# Designing a minibinder against FtsA

The target is the cell division protein FtsA from Demequina.

Target sequence: MATRQVAIDVGATVVRVAEVELRGGDDPRAGAALTAYAERALPAGVMREGQVEEPGAFSSAVKEALSAAKVKPKKAILAIGHPSVVVREVDVPTQSMSEVRASLAFHVQDSLPMAVDDALLDFYPSVEIETQSGPMLRGLLVAAPREFVRGLISGLDEAGIGPARIDHKAFALWRGTVRGELMTSNVATVDVGAETTTVVVSQHGSPRLVRVLPQGGSDATKAIASAFKGASIDAEALKFQIGMNPNVGTEQRPVAEAVAHVMSPLIDSIRNTLVYFASSNPGAGAERIVLSGGGAYMAGFGQALSSATRLPVMIGDPMQGAVVSKKVDAQQFRGREATLATVVGLAMGGAA

Starting binder sequence: GVEEEVQEIIEKALEEFPEKYRETLRKIFEKFKKKALKAAEKGNLDAMERLKKLAKDVAFEYMQKNLLSEELDQAGLKAIDEIFEKIKEQMQ

The predicted pose of the binder on its target:
């Protein structure tokens, strides 16, 4: 029996809409079909720090994307992924999930940067462990500011869309990038968006670490534009054509050096995140990196990241093992399929 | 006493950081100092280990969200080790 779900991924500069048809069975992601897709630009000023600043323009972009995708859902699966959302590994006594959720506030209230009454809490278990105090359930706590979640819901309500479910972007990315053979290894998904980068480490198909970093591909674009101010240049195009590629001609080297300089702290932070996790969790350290987001296509970035981490890097394929319906204009994303990881991973989740 | 000695460890460790990060890191270190002292008074070694892990996770998350260098990341993590080792000595 097939289930169809619509997801809306609200990014800083683009809104993406996808409909995915899931087959029943043990692994609903196997044999998934992309049955609708469209995206629309979000004009400058519409989004600020993950929140809707211009509701009318936002609503228009969402409606245009839905119309172009030829879907009319009343509810959609949504994501949150701003750095203000806390994701933290915790151990709790093994209990039913309803009991775990009922006790979360007690276990975490003193560790949160916000009052617990101002947060929406959830827990995603990954493994049961044995401790001196008996069996414990290890998993990821998610603490999202209530106002941030309300802002997202309110912004979409003006477009006539209510939430079917709200997921963390990292879990959507994990579903969209860690499939097939990757489910049996330790994988770091690194999604480089316009303004943020999300790192998800999974151990044998279970998310274990989430980190959202406040840097993305737009920092490279800004660095290029700043270095060549007063010149007529297309900084976005240069980011993808030249990027931080060390093997460019003398005339292009200043672009590559500017991008490498500004992206170095992000690459170092990704490396440090992976090293910290591996040293703190023997046997769980990432064995490979899967890139997604628009920044995956910045020339030289994947190579630099591979060199810094000493891990193989590949670009993710959220459509791996999936069918793209003939109704979908695949030209929209040809050559940049990894940018669909979030919206496809959202549409694949929550069928239980 | 031990709390004052731990506070000296905290202030010495903060000297390695740029000033704009010191207030937040001080709050993190002091919060876990207080929690660790309470756990030590109760002789609860499991709580001490859980608190140390959490302190490292919270401090590391802050440092990564500010894109601090590997050297500073390690300095913050070492400070937490020193804080907890000092407090554990009180339990003996």
């Amino acid at each position: 029996m097939a289930t169809r779900q619509v997801a809306i991924d609200v990014g800083a500069t683009v809104v993406r809409v996808a409909e995915v048809e899931l087959r029943g069975g043990d692994d609903p992601r196997a044999g998934a079909a992309l049955t609708a897709y469209a995206e629309r630009a979000l004009p400058a000023g519409v989004m600020r720090e993950g929140q809707v600043e211009e509701p009318g323009a936002f609503s228009s972009a969402v409606k245009e994307a839905l119309s172009a995708a030829k879907v009319k859902p009343k509810k959609a699966i949504l994501a949150i992924g701003h750095p203000s959302v806390v994701v933290r590994e915790v151990d709790v006594p093994t209990q039913s999930m309803s009991e775990v959720r009922a006790s979360l506030a007690f276990h975490v209230q003193d560790s949160l940067p916000m009052a617990v009454d101002d947060a929406l809490l959830d827990f995603y278990p990954s493994v049961e462990i044995e401790t001196q105090s008996g069996p414990m359930l290890r998993g990821l706590l998610v603490a999202a500011p209530r106002e941030f979640v309300r802002g997202l819901i309110s912004g979409l309500d003006e477009a006539g869309i209510g939430p079917a479910r709200i997921d963390h972007k990292a879990f959507a990315l994990w579903r969209g990038t860690v499939r097939g053979e990757l489910m049996t290894s330790n994988v770091a998904t690194v999604d480089v968006g316009a303004e943020t980068t999300t790192v998800v480490v999974s151990q044998h198909g279970s998310p274990r670490l989430v980190r959202v970093l406040p840097q993305g591909g737009s920092d490279a674009t800004k660095a290029i534009a700043s270095a060549f101010k007063g010149a007529s240049i297309d900084a976005e195009a240069l980011k993808f054509q030249i990027g931080m590629n060390p093997n460019v001609g003398t005339e292009q080297r200043p672009v590559a050096e500017a991008v490498a300089h500004v992206m170095s702290p992000l690459i170092d932070s990704i490396r440090n995140t992976l090293v910290y996790f591996a040293s703190s969790n023997p046997g769980a350290g990432a064995e490979r990196i899967v890139l997604s987001g628009g920044g995956a296509y910045m020339a030289g970035f994947g190579q630099a990241l591979s060199s810094a981490t000493r891990l193989p890097v590949m670009i993710g394929d959220p459509m791996q093992g999936a069918v793209v319906s003939k109704k979908v204009d695949a030209q929209q994303f040809r050559g940049r399929e990894a940018t669909l990881a979030t919206v496809v991973g959202l549409a694949m989740g929550g069928a239980a | 006493g031990v709390e004052e000695e731990v506070q000296e460890i905290i202030e010495k460790a903060l000297e390695e950081f740029p000033e704009k990060y010191r207030e937040t890191l001080r709050k993190i270190f002091e919060k876990f100092k207080k929690k660790a002292l309470k756990a030590a008074e109760k002789g609860n070694l499991d709580a001490m280990e859980r608190l140390k892990k959490l302190a490292k996770d919270v401090a590391f998350e802050y440092m990564q969200k500010n894109l601090l260098s590997e050297e500073l990341d390690q300095a913050g993590l070492k400070a937490i080790d020193e804080i907890f080792e000092k407090i554990k000595e009180q339990m003996q």

Every structure and binding effect here is a computed prediction, presumably reasonable but never measured.

## Round 1: K31R

Lys31, on the binder's second helix, rests against the target's Asp110 and hydrogen-bonds to its backbone. Is binding preserved in the K31R variant?

Yes, predicted binding is essentially preserved. Arginine keeps those contacts and adds a hydrogen bond to the backbone of the target's Leu112. One long, positive side chain apparently serves as well as another, and the starting design remains the running best.

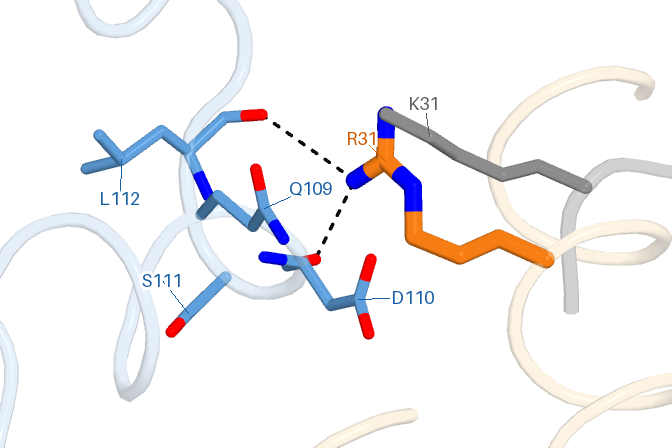
K31R beside the target's Asp110 and Leu112, with the old side chain gray, the new one orange and target residues blue. The close-ups each come from a single predicted structure, whose polar contacts are dashed; the description keeps to bonds found in a majority of the models.

## Round 2: K31Y, D46Q, D73M

Besides Lys31, these swaps replace the binder's Asp46 (third helix) and Asp73 (fourth helix), which graze the target's Gln132 and Asn272, respectively. Can the K31Y/D46Q/D73M variant out-bind the running best?

No, it is predicted to fall far short. Tyr31 leaves Asp110 for the target's Leu112 and Pro113, Gln46 makes no lasting contact, and Met73 meets Asn272. The binder's Glu61 also loses its salt bridge to the target's Arg211. That may contribute, but no single swap can be blamed, and all are discarded.

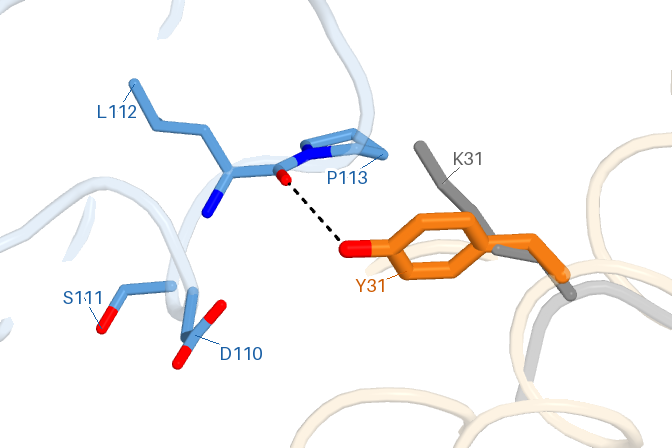
K31Y near the target's Asp110, Leu112 and Pro113.

## Round 3: E61D

Glu61, on the binder's third helix, forms salt bridges with Arg88 and Arg211 on the target's strands. If the binder carried E61D, would its binding get stronger?

No, modelled binding would stay about the same. The shorter aspartate pairs only with Arg211, but retaining the negative charge seems to be enough. Glu61 stays.

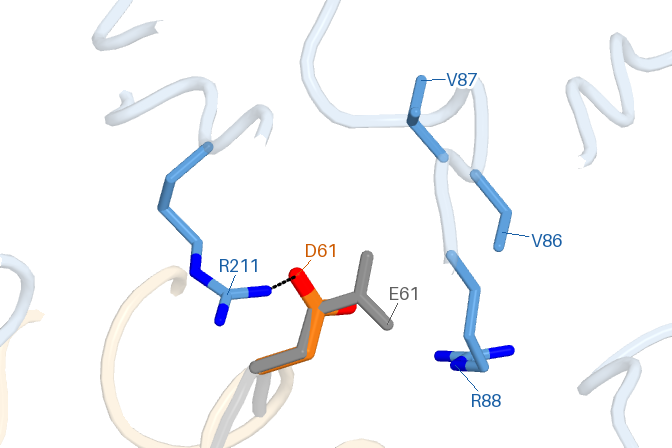
E61D with the target's Arg88 and Arg211.

## Round 4: S69Y

Ser69 sits in a binder loop and has no persistent contact with the target. Would you keep the S69Y variant or drop it?

Drop it; predicted binding suffers badly. Tyrosine does not engage the target either, so the contacts offer no explanation. Perhaps the bulky ring disturbs the turn between the binder's third and fourth helices.

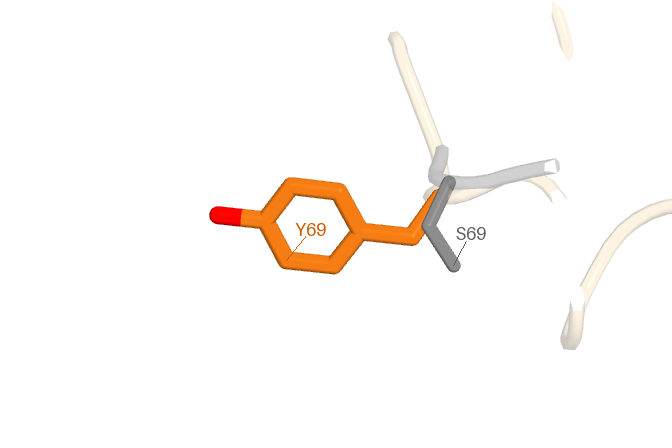
S69Y, with no target residue close enough to draw.

## Round 5: K31L, Q64L, E70Q

In the binder, Lys31 holds the target's Asp110, Gln64 (third helix) hydrogen-bonds to the target's Ser269 and Thr273, and Glu70 (fourth helix) pairs with the target's Arg271. Would K31L, Q64L and E70Q together strengthen the binder's grip?

No, the predicted grip weakens sharply, and the binder can no longer be placed reliably. Giving up several polar interactions at once may be too costly, though the individual effects are unknown. None is kept.

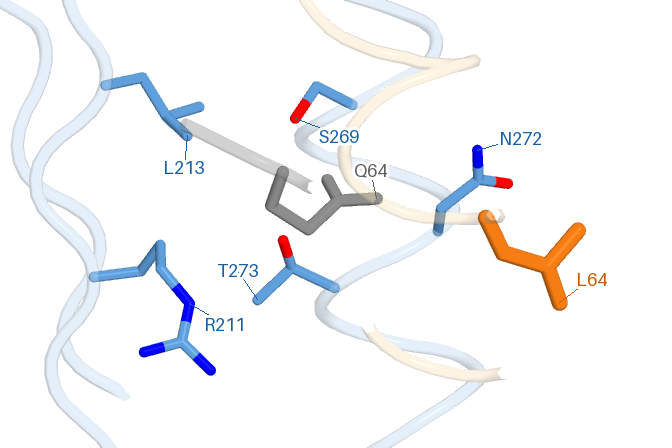
Q64L, laid onto the earlier design's pose, near the target's Leu213, Ser269 and Thr273.

## Round 6: K31R, Q64V, L67G

The binder's Lys31 and Gln64 still hold the polar contacts just described, while its loop residue Leu67 leans on the target's Gln215. Is binding preserved in the K31R/Q64V/L67G variant?

It is predicted to be preserved and improved, making this the running best. Arg31 hydrogen-bonds to the backbone of the target's Leu112, and Gly67 merely brushes the target's Ser269. Val64 nestles against the target's Arg211, Leu213 and Ser269, where a compact nonpolar group plausibly suits the leucine and the arginine's carbon stem. Since K31R alone changed little, Q64V or L67G probably matters, but neither is tested separately.

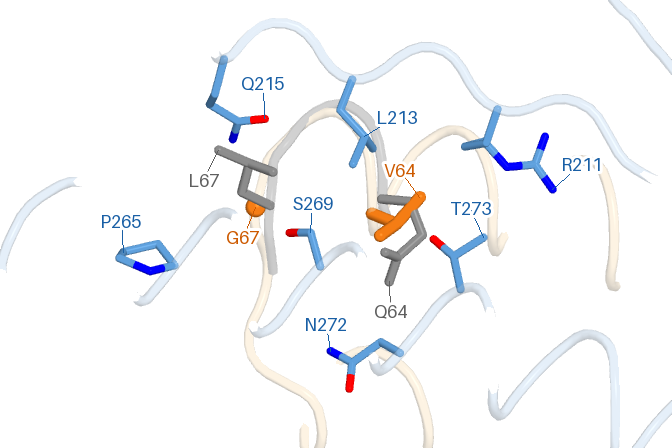
Q64V and L67G near the target's Arg211, Leu213, Gln215 and Ser269.

## Round 7: V58S

Val58, on the binder's third helix, lies against the target's Arg88. Can the V58S variant out-bind the running best?

No, the prediction is a tie. Serine hydrogen-bonds to Arg88, while the binder's Leu54 loses touch with that arginine. The polar gain may simply offset the lost packing, and Val58 stays.

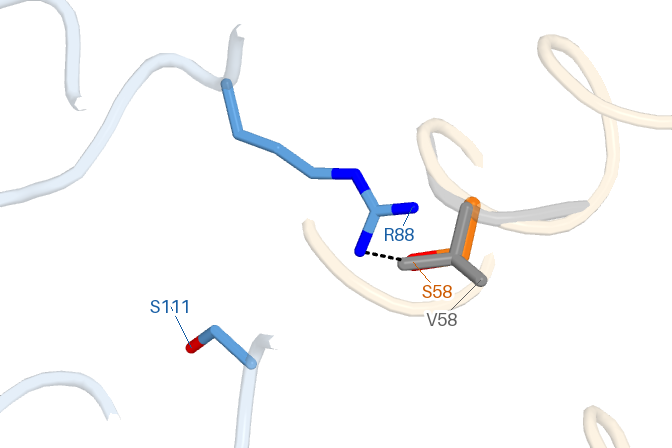
V58S beside the target's Arg88 and Ser111.

## Round 8: N66S

Asn66 ends the binder's third helix and makes no lasting target contact. If the binder carried N66S, would its binding get stronger?

No, computed binding would stay about the same. Serine also stays clear of the target, so this exchange of small polar residues probably has little to act on. Asn66 remains.

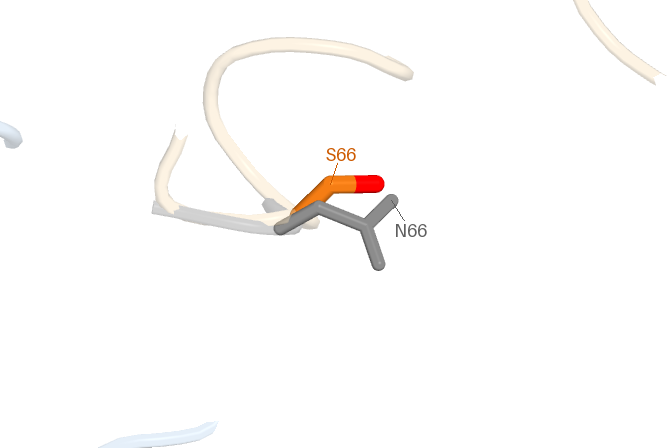
N66S, with no target residue within drawing range.

## Round 9: E61D

The binder's Glu61 still bridges the target's Arg88 and Arg211, but the running best now carries Arg31, Val64 and Gly67. Would you keep the E61D variant or drop it?

Keep it; predicted binding improves, and this becomes the running best. Asp61 holds both arginines, and the binder's Asp57 now forms salt bridges with them too, giving up a hydrogen bond to the target's Tyr276. The shorter side chain may let the acids gather around the positive patch. The same swap made little difference in round 3, so its value appears to depend on the surrounding residues.

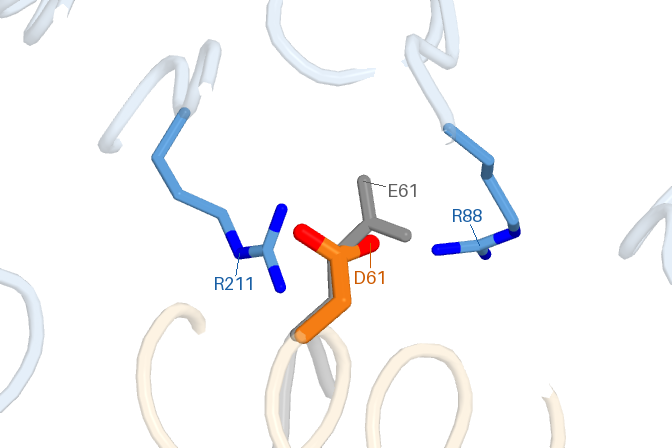
E61D facing the target's Arg88 and Arg211.

## Round 10: F60V

Phe60, on the binder's third helix, covers Asn272, Thr273 and Tyr276 along a target helix. Would F60V strengthen how the binder grips the target?

No, modelled binding stays roughly where it was. Of those residues, valine reaches only Tyr276, and neighboring contacts shuffle. The tie is not readily explained, though it suggests that the ring is not essential. Phe60 stays.

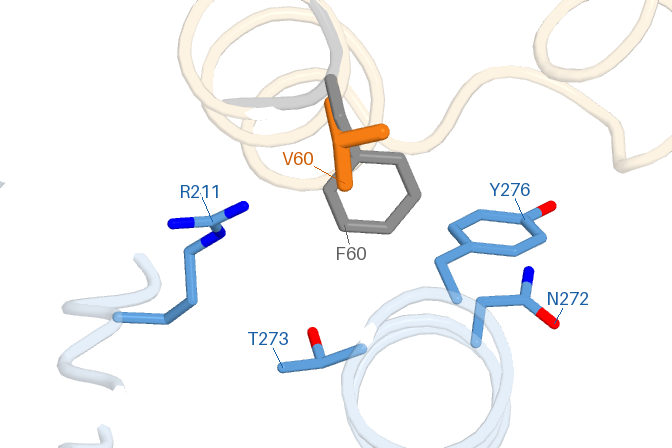
F60V against the target's Asn272, Thr273 and Tyr276.

## Round 11: D46M, K56R, V58L

Along the binder's third helix, Asp46 now hydrogen-bonds to the backbone of the target's Gln132, Lys56 skims the target's Tyr276, and Val58 rests on the target's Arg88. Is binding preserved in the D46M/K56R/V58L variant?

No, predicted binding is reduced. Met46 loses the hydrogen bond, Arg56 still only skims Tyr276, and Leu58 shifts to the target's Pro113. The binder's Lys53 also loses a salt bridge with the target's Glu89. These lost polar contacts could explain the decline, but the swaps cannot be judged individually, and none carries forward.

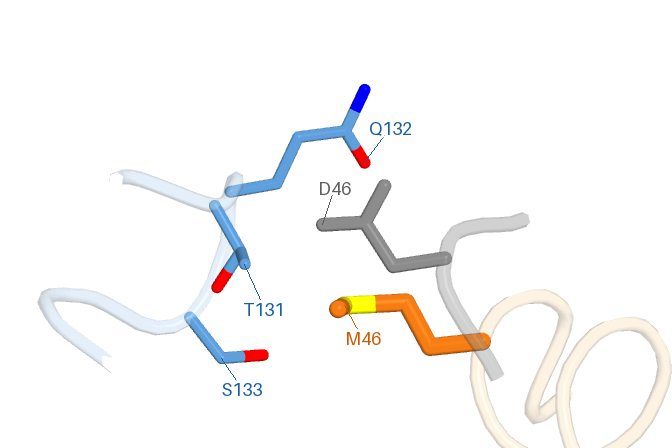
D46M near the target's Thr131, Gln132 and Ser133.

## Round 12: D73L

Asp73, on the binder's fourth helix, makes only glancing contact with the target's Asn272. Can the D73L variant out-bind the running best?

Yes, it is predicted to, and it takes over as the running best. Leucine settles against Asn272, probably replacing an unpaired charge with useful packing. Methionine made a similar contact in round 2, where the accompanying swaps may have masked any benefit.

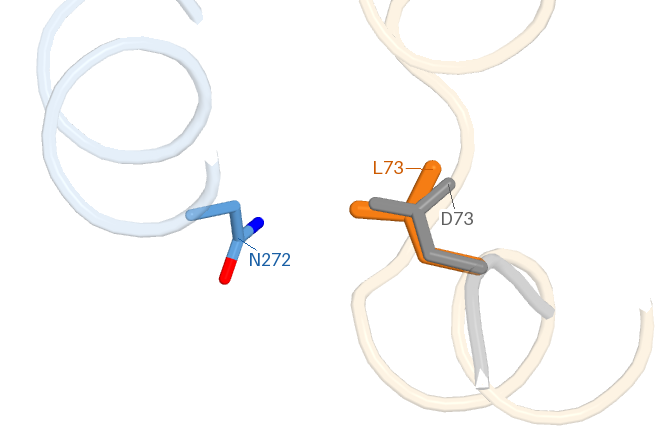
D73L beside the target's Asn272.

## Round 13: L73V

The binder's Leu73 now rests on the target's Asn272. If the binder carried L73V, would its binding get stronger?

No, it is expected to weaken instead. Valine loses steady contact with the target, suggesting that this position needs reach as well as nonpolar character. Valine is also less suited to helices. Leu73 stays.

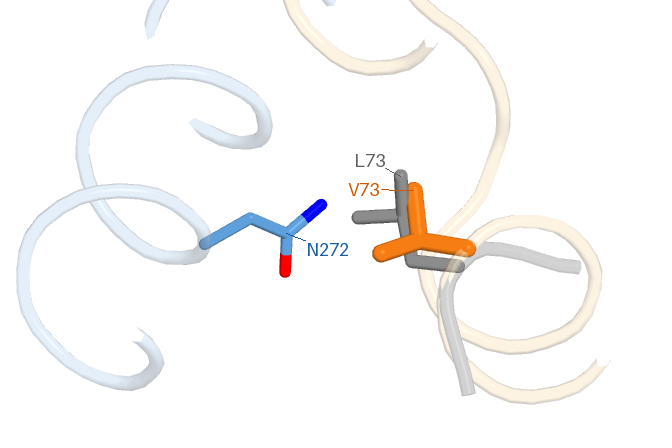
L73V beside the target's Asn272.

## Round 14: D61W

The binder's Asp61 pairs with the target's Arg88 and Arg211. Would you keep the D61W variant or drop it?

Drop it; predicted binding suffers severely, and no dependable bound arrangement emerges. Tryptophan removes the negative charge shared by aspartate and glutamate, and its large ring probably crowds the arginines.

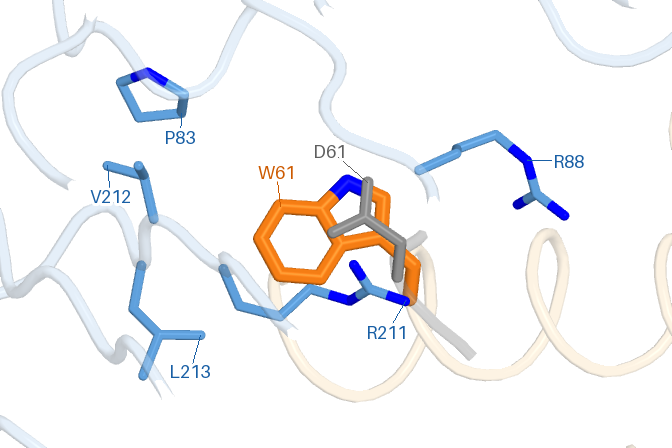
D61W near the target's Arg88, Arg211 and Leu213.

## What this target wants from a binder

The best design comes from round 12 and carries K31R, E61D, Q64V, L67G and D73L. It is predicted to bind far better than the starting design, with a confidently modelled interface.

Final binder sequence: GVEEEVQEIIEKALEEFPEKYRETLRKIFERFKKKALKAAEKGNLDAMERLKKLAKDVAFDYMVKNGLSEELLQAGLKAIDEIFEKIKEQMQ

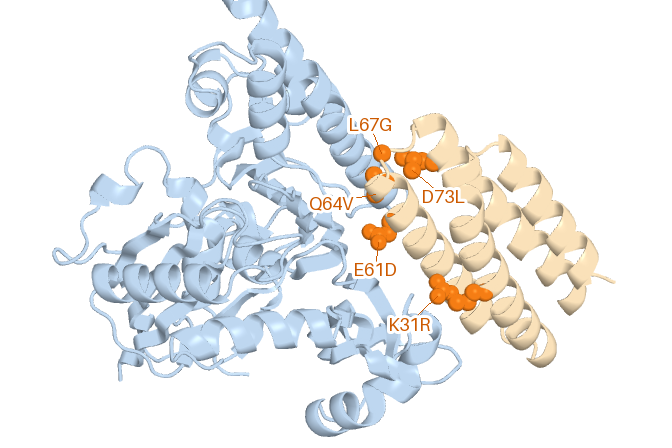
The final complex, with the target pale blue, the binder pale orange and side chains that differ from the start as orange spheres.

The predictions favor acids facing the target's Arg88 and Arg211, supplied by the binder's Asp57 and Asp61. Further salt bridges link the binder's Lys35, Lys53 and Glu70 to the target's Asp110, Glu89 and Arg271, respectively, although none is tested alone.

They also favor nonpolar packing along the target helix bearing Asn272 and Tyr276, from the binder's Phe60, Leu73 and Leu77. Position 73 does best with leucine's reach, whereas position 60 tolerates valine. Nearby, the binder's compact Val64 meets the target's Leu213, although its predicted benefit is seen only together with Arg31 and Gly67. The binder's Leu54 and Val58 rest on the target's Arg88, with serine tolerated at 58.

The predictions argue against tryptophan at binder position 61, valine at 73, tyrosine at loop position 69, and removing the polar contacts of positions 31, 64 and 70 all at once.